Tuning a helical minibinder against MraZ

The starting design was a 71-residue minibinder, two helices joined by a loop, set against the transcriptional regulator MraZ from a Clostridiales bacterium. All structures here were modeled rather than measured, so every effect on binding is a prediction.

Target sequence: MGRDGKEWDAGVLYGEFRHTVDDKGRLSLPAKFRSKLGERVVVSKGVDKCLYVYSLKVFEAVVERLEEHASSQKEFRDFLRFFLAGSYDTEVDGHGRILIQAGHREYAGLQRDVVVIGISHRAEIWDAATYDASEETARSNFAAVAEKVDFRL

Starting binder: MSEIEEELEELEEKLEKMMEQLIEFIKEMKKKNGVDPPDKFSEDDQRAFRIYAQEFIDLVIAEIVLEEEEQ

This is the structural model for those sequences.
């Protein structure tokens, strides 16, 4: 094990920040997220039309655990392939920007204005119009459904 | 048993249940979609796939974080 002396950074990401994607597909990360995410991040396709951003360290740890399960279960190998195929790593440049690939911009419907959200171990990137519409719908649905949902780890 | 050990045991139980659900979901997707890779599934099926993935990943991260607290 080549990890003696390493400490996994469990820093919490939170908050909502409004930014823009430039014409080259670059997006500045909120300054508060940069130290927690580090110099390389992984961008994945989110459950809804959004993108998830993980630090490379967190992503690698998750993949390692998934591979342990995949070694004994072919269904997990299929799952892992799908998850990895929708992910790519990229550098955080000297100005705190990451490149969002064209395919991922298309998936999330990113135009120009975006919302970047910290949710514990990841950031999420949403098209601002999509986020604002989704937040309104979620607020309505959440009030109706909240008593039925058991949030446990 | 310490509080952390109890929490880890609970997370492991949740992970096992989620893993069983994911396996059953994947088997259903193969029955429905044949040998097609998941990126060929309907948008609803792909979203369901991502929901299971997200829930599993969140539990894995919670376990990793809790294991580091135990150090």
């Amino acid at each position: 094990m080549g990890r003696d002396g390493k400490e996994w950074d469990a820093g919490v990401l939170y908050g909502e920040f409004r930014h823009t994607v430039d014409d080259k597909g670059r997006l500045s990360l909120p300054a508060k997220f940069r130290s927690k995410l580090g110099e390389r991040v992984v961008v994945s396709k989110g459950v809804d039309k959004c993108l998830y951003v993980y630090s490379l360290k967190v992503f690698e740890a998750v993949v390692e655990r998934l591979e342990e399960h995949a070694s004994s279960q072919k269904e997990f190998r299929d799952f892992l392939r799908f998850f990895l195929a929708g992910s790519y790593d990229t550098e955080v440049d000297g100005h705190g920007r990451i490149l969002i690939q064209a395919g991922h911009r298309e998936y999330a419907g990113l135009q120009r204005d975006v919302v970047v959200i910290g949710i514990s171990h990841r950031a999420e990137i949403w098209d601002a119009a999509t986020y604002d519409a989704s937040e309104e719908t979620a607020r309505s649905n959440f009030a109706a459904v909240a008593e039925k949902v058991d949030f446990r780890l | 048993m310490s509080e952390i050990e109890e929490e880890l045991e609970e997370l492991e139980e949740k992970l096992e249940k989620m893993m069983e659900q994911l396996i059953e979901f994947i088997k259903e997707m193969k029955k429905k979609n044949g040998v097609d890779p998941p990126d060929k599934f309907s948008e609803d099926d792909q979203r369901a796939f991502r929901i299971y993935a997200q829930e599993f990943i969140d539990l894995v991260i919670a376990e990793i974080v809790l294991e580091e607290e135990e150090q």

The binder's first helix lay along the target's Glu75, Phe76 and Phe79. Its second helix made most of the contacts, running from the target's Val47 and Phe82 past Phe83 and Val62 to Trp8, with salt bridges along the edges. Each variant was built on the best design so far, called the working design.

The first mutation was Ile57→Val, in the second helix, where isoleucine rested against the target's Val62 and Phe83. For this variant, we'd expect binding on par with the starting design's. Valine reached both partners, so the extra carbon seemed dispensable. Isoleucine stayed.

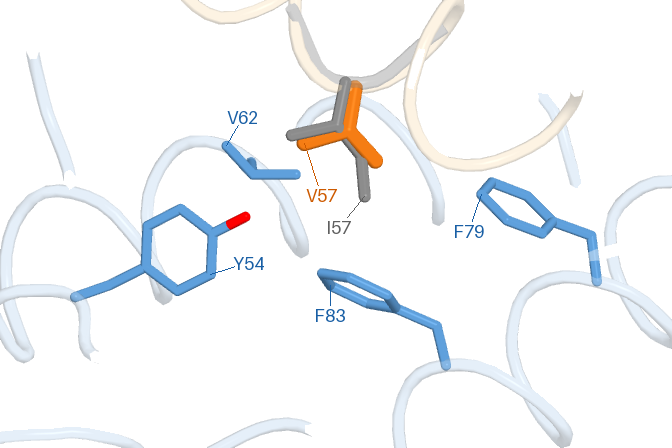
Ile57→Val near the target's Val62 and Phe83, with the old side chain in gray, the new one in orange and target residues in blue. Each close-up shows one of several predicted models, with close polar atoms joined by dashes; the text follows the consensus of the predictions, so the two can differ.

Glu67→Tyr replaced a salt bridge partner of the target's Arg65. This binder matched the working design in predicted binding and was set aside. Tyrosine found no steady contact, but the binder's Glu12 paired with Arg65, perhaps making up the loss.

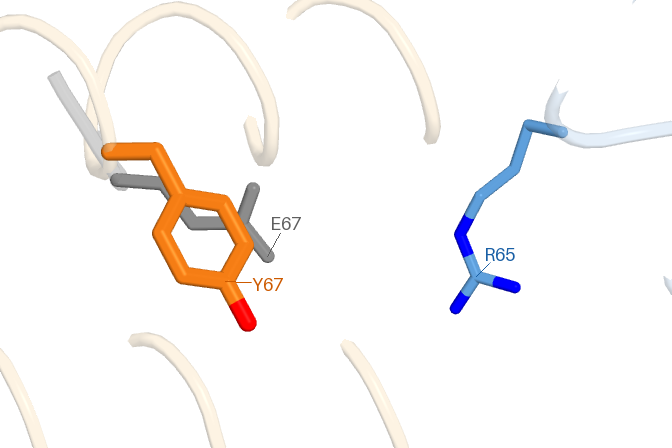
Glu67→Tyr beside the target's Arg65.

Lys27→Ser shortened a first-helix residue that lay against the target's Glu75. With serine introduced, modeled affinity held steady. Serine only grazed Glu75, suggesting that this contact mattered little. The working design kept its lysine.

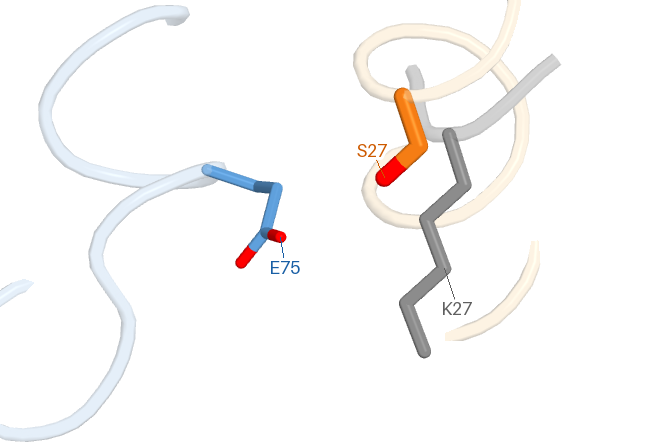
Lys27→Ser beside the target's Glu75.

Met19→Phe and Gln54→Glu came together. The methionine touched the target's His69 and Phe76, while the glutamine touched Val47 and hydrogen-bonded to Tyr52. Predicted affinity was preserved, and neither mutation was kept. Both new residues held the old contacts, and phenylalanine added the target's Gln73. Glutamate gained a salt bridge to the target's Arg122 but sat near its Glu124, so attraction and repulsion may have canceled.

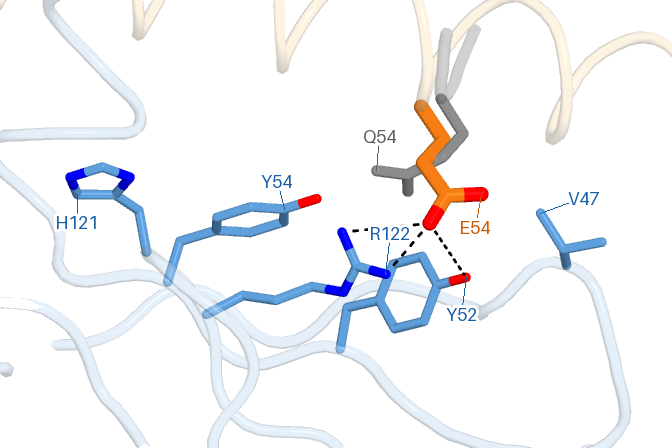
Gln54→Glu among the target's Val47, Tyr52 and Arg122.

Arg50→Tyr changed a second-helix residue that leaned on the target's Val47, Phe82 and Tyr107 and hydrogen-bonded to the last of these. The modeled verdict was probably a better binder, and it became the working design. Tyrosine gave up Phe82 and the hydrogen bond, settling against Lys45, Val47 and Tyr107. A neutral ring may suit this partly greasy patch better than a positive charge close to the target's lysine.

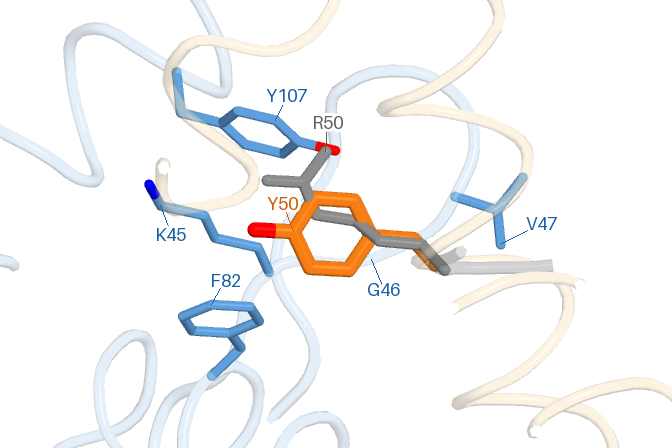
Arg50→Tyr with the target's Lys45, Val47, Phe82 and Tyr107.

Ala53→Gln lengthened a small side chain facing the target's Phe79 and Phe83. We'd expect this variant to bind more strongly than the working design, and it was carried forward. Glutamine kept both aromatic contacts and hydrogen-bonded to the backbone of the target's Lys45. It likely filled spare room while finding a partner for its polar tip.

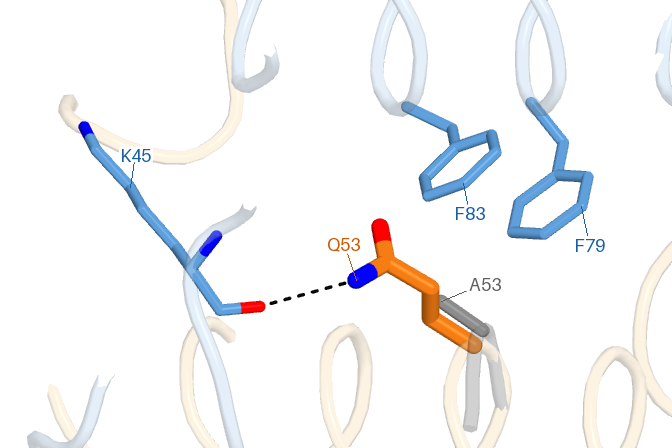
Ala53→Gln with the target's Lys45, Phe79 and Phe83.

Tyr50→Glu was paired with Glu68→His. The tyrosine now covered the target's Lys45, Gly46, Val47 and Tyr107, and the glutamate, near the binder's end, touched Trp8. This binder fell far short of the working design in predicted binding and was dropped. Histidine still met Trp8, but Glu50 hardly reached Val47 and Tyr107. Losing the ring's packing was the likelier cause, though the pairing left that unproven.

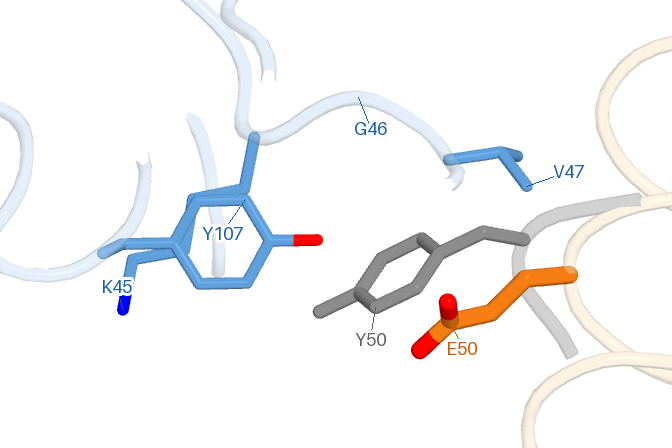
Tyr50→Glu with the target's Lys45, Gly46, Val47 and Tyr107.

Val65→Ile enlarged a binder residue that sat against the target's His121 in the working design. With isoleucine in place, computed affinity stayed about level. It touched Trp8 as well as His121, but extra contact at this end of the helix apparently added little. Valine remained.

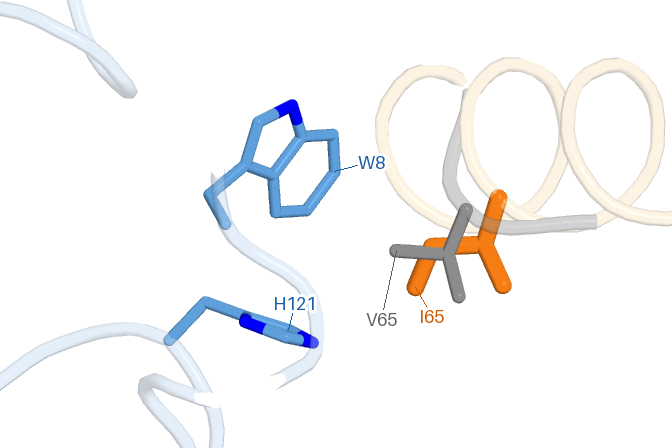
Val65→Ile near the target's Trp8 and His121.

Gln54→Leu and Val60→Ala were made together. The glutamine lay on the target's Val47 and Tyr52, hydrogen-bonding to the tyrosine, and the valine met Val62 and Arg65. Predicted affinity climbed, and both mutations entered the working design. Leucine kept the packing without the hydrogen bond, while alanine held its neighbors and added the target's Leu66. Leucine may suit its nonpolar surroundings, and alanine may let the helix sit closer, but neither was tested alone.

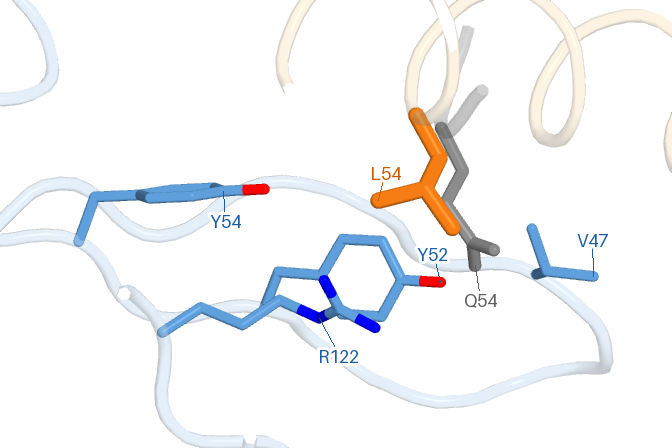
Gln54→Leu among the target's Val47, Tyr52, Tyr54 and Arg122.

Phe49→Leu came with Glu63→Met. The phenylalanine contacted the target's Phe79 and Phe82, and the glutamate formed a salt bridge with Arg65 and a hydrogen bond with His69. The prediction pointed to a probably worse binder, so both were discarded. Leucine lost Phe79, and methionine merely rested on Arg65, without either polar bond. Either loss could have been responsible.

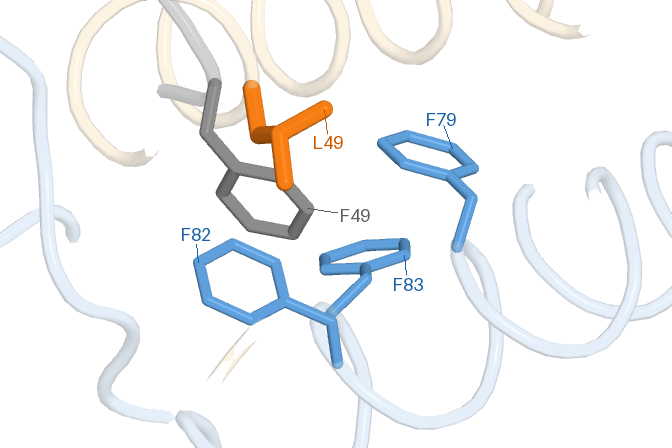
Phe49→Leu facing the target's Phe79, Phe82 and Phe83.

Phe49→Lys changed that same binder residue, lying against the target's Phe79 and Phe82, on its own. We'd expect far weaker binding than the working design's, and the mutation was not kept. The variant could not be placed on the target with confidence, so its contacts were unknown. Burying a charge among aromatic rings would plausibly be costly.

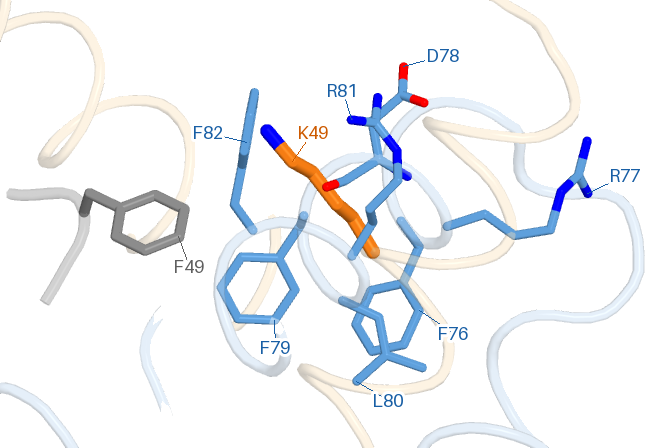
Phe49→Lys, laid onto the earlier design's pose, near the target's Phe79 and Phe82.

Glu43→Asp trimmed a binder residue that had once paired with the target's Lys49 but had no steady partner in the working design. The variant equaled that design in modeled binding. Aspartate found no partner either, which probably explained the lack of effect. Glutamate was retained.

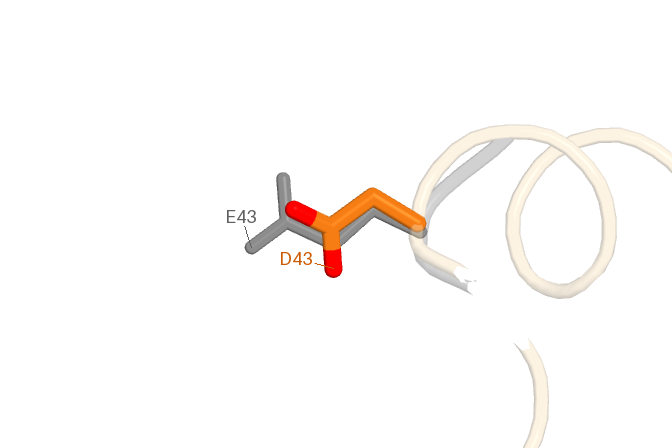
Glu43→Asp, with no target residue close enough to be drawn.

Ile26→His altered a first-helix residue tucked against the target's Glu75 and Phe79. With histidine introduced, predicted affinity fell, so isoleucine stayed. The more polar ring kept Glu75 but lost Phe79, suggesting that nonpolar packing on that phenylalanine mattered.

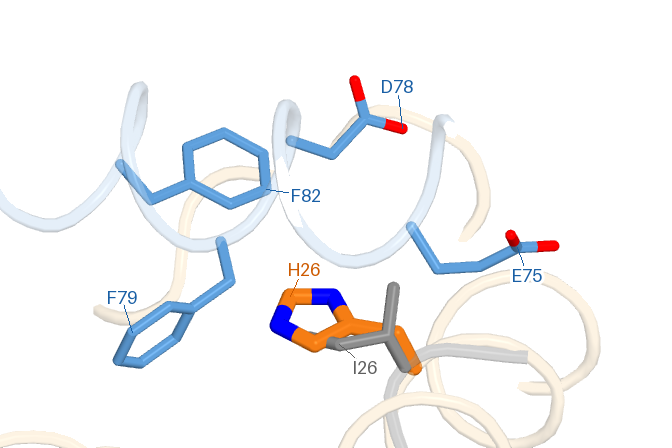
Ile26→His with the target's Glu75, Asp78, Phe79 and Phe82.

Asp58→Asn removed the charge from a binder residue that formed a salt bridge with the target's Arg122. Computed affinity was essentially preserved. Asparagine only brushed the arginine, so the bridge seemed to contribute little, as is common for ion pairs near water. The working design was unchanged.

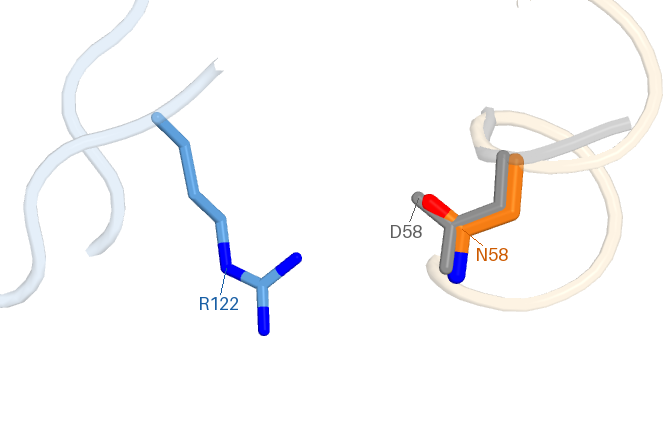
Asp58→Asn beside the target's Arg122.

Leu22→Met was combined with Glu68→Lys. The leucine sat on the target's Phe76 and Phe79, and the glutamate on Trp8. The models marked this as probably a worse binder, and it was left behind. Both new residues kept their partners, so the direct contacts did not explain the drop. Elsewhere, the binder's Gln53 lost Phe79 and its Ala60 lost Leu66, hinting at a shift in fit.

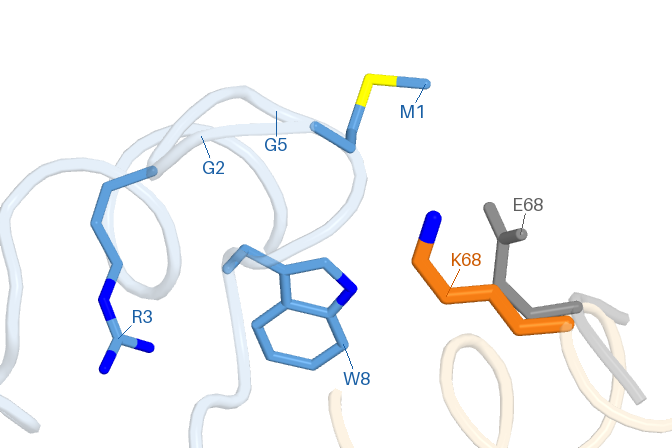
Glu68→Lys near the target's Arg3 and Trp8.

Met19→Ile was tried with Phe49→Leu. In the working design, the methionine touched the target's Phe76, and the phenylalanine touched Phe79 and Phe82. We'd expect this variant to bind more weakly, and it was not adopted. Isoleucine kept Phe76 and added His69, while leucine again lost Phe79. That repeated loss cast suspicion on Phe49→Leu, although it was never isolated.

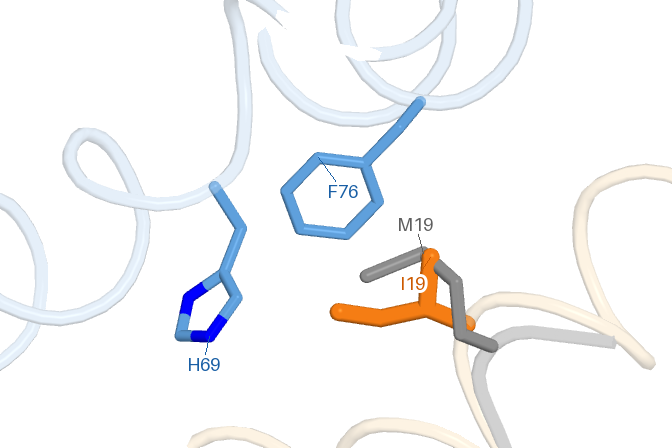
Met19→Ile near the target's His69 and Phe76.

The best design overall carried Arg50→Tyr, Ala53→Gln, Gln54→Leu and Val60→Ala, all in the second helix. It was predicted to bind far better than the starting design, with a confidently modeled interface.

Final binder: MSEIEEELEELEEKLEKMMEQLIEFIKEMKKKNGVDPPDKFSEDDQRAFYIYQLEFIDLAIAEIVLEEEEQ

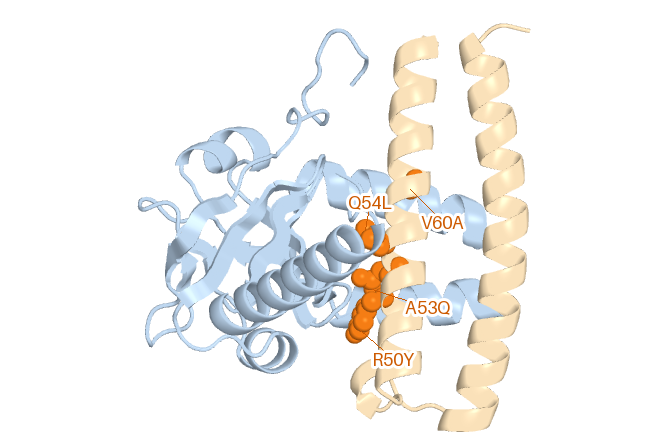
The final complex, with the target in pale blue, the binder in pale orange and side chains that differ from the start as orange spheres.

The predictions favor a binder that covers the target's Phe79 and Phe82 with nonpolar side chains, notably phenylalanine at binder position 49 and isoleucine at 26. They favor tyrosine at 50 against the target's Val47 and Tyr107, and glutamine at 53, reaching past the aromatic rings to the backbone of Lys45. Leucine at 54 and alanine at 60 are favored as a pair, while either isoleucine or valine serves at 57.

The binder's charges at 27, 58 and 67 looked individually replaceable, and extra bulk at 65 brought no clear predicted gain. Glu63, Leu22 and Glu68 are safer left alone, though each was changed only alongside another mutation. Above all, the models argue against lysine at 49, probably against glutamate at 50, and against swaps that give up contact with the target's Phe79.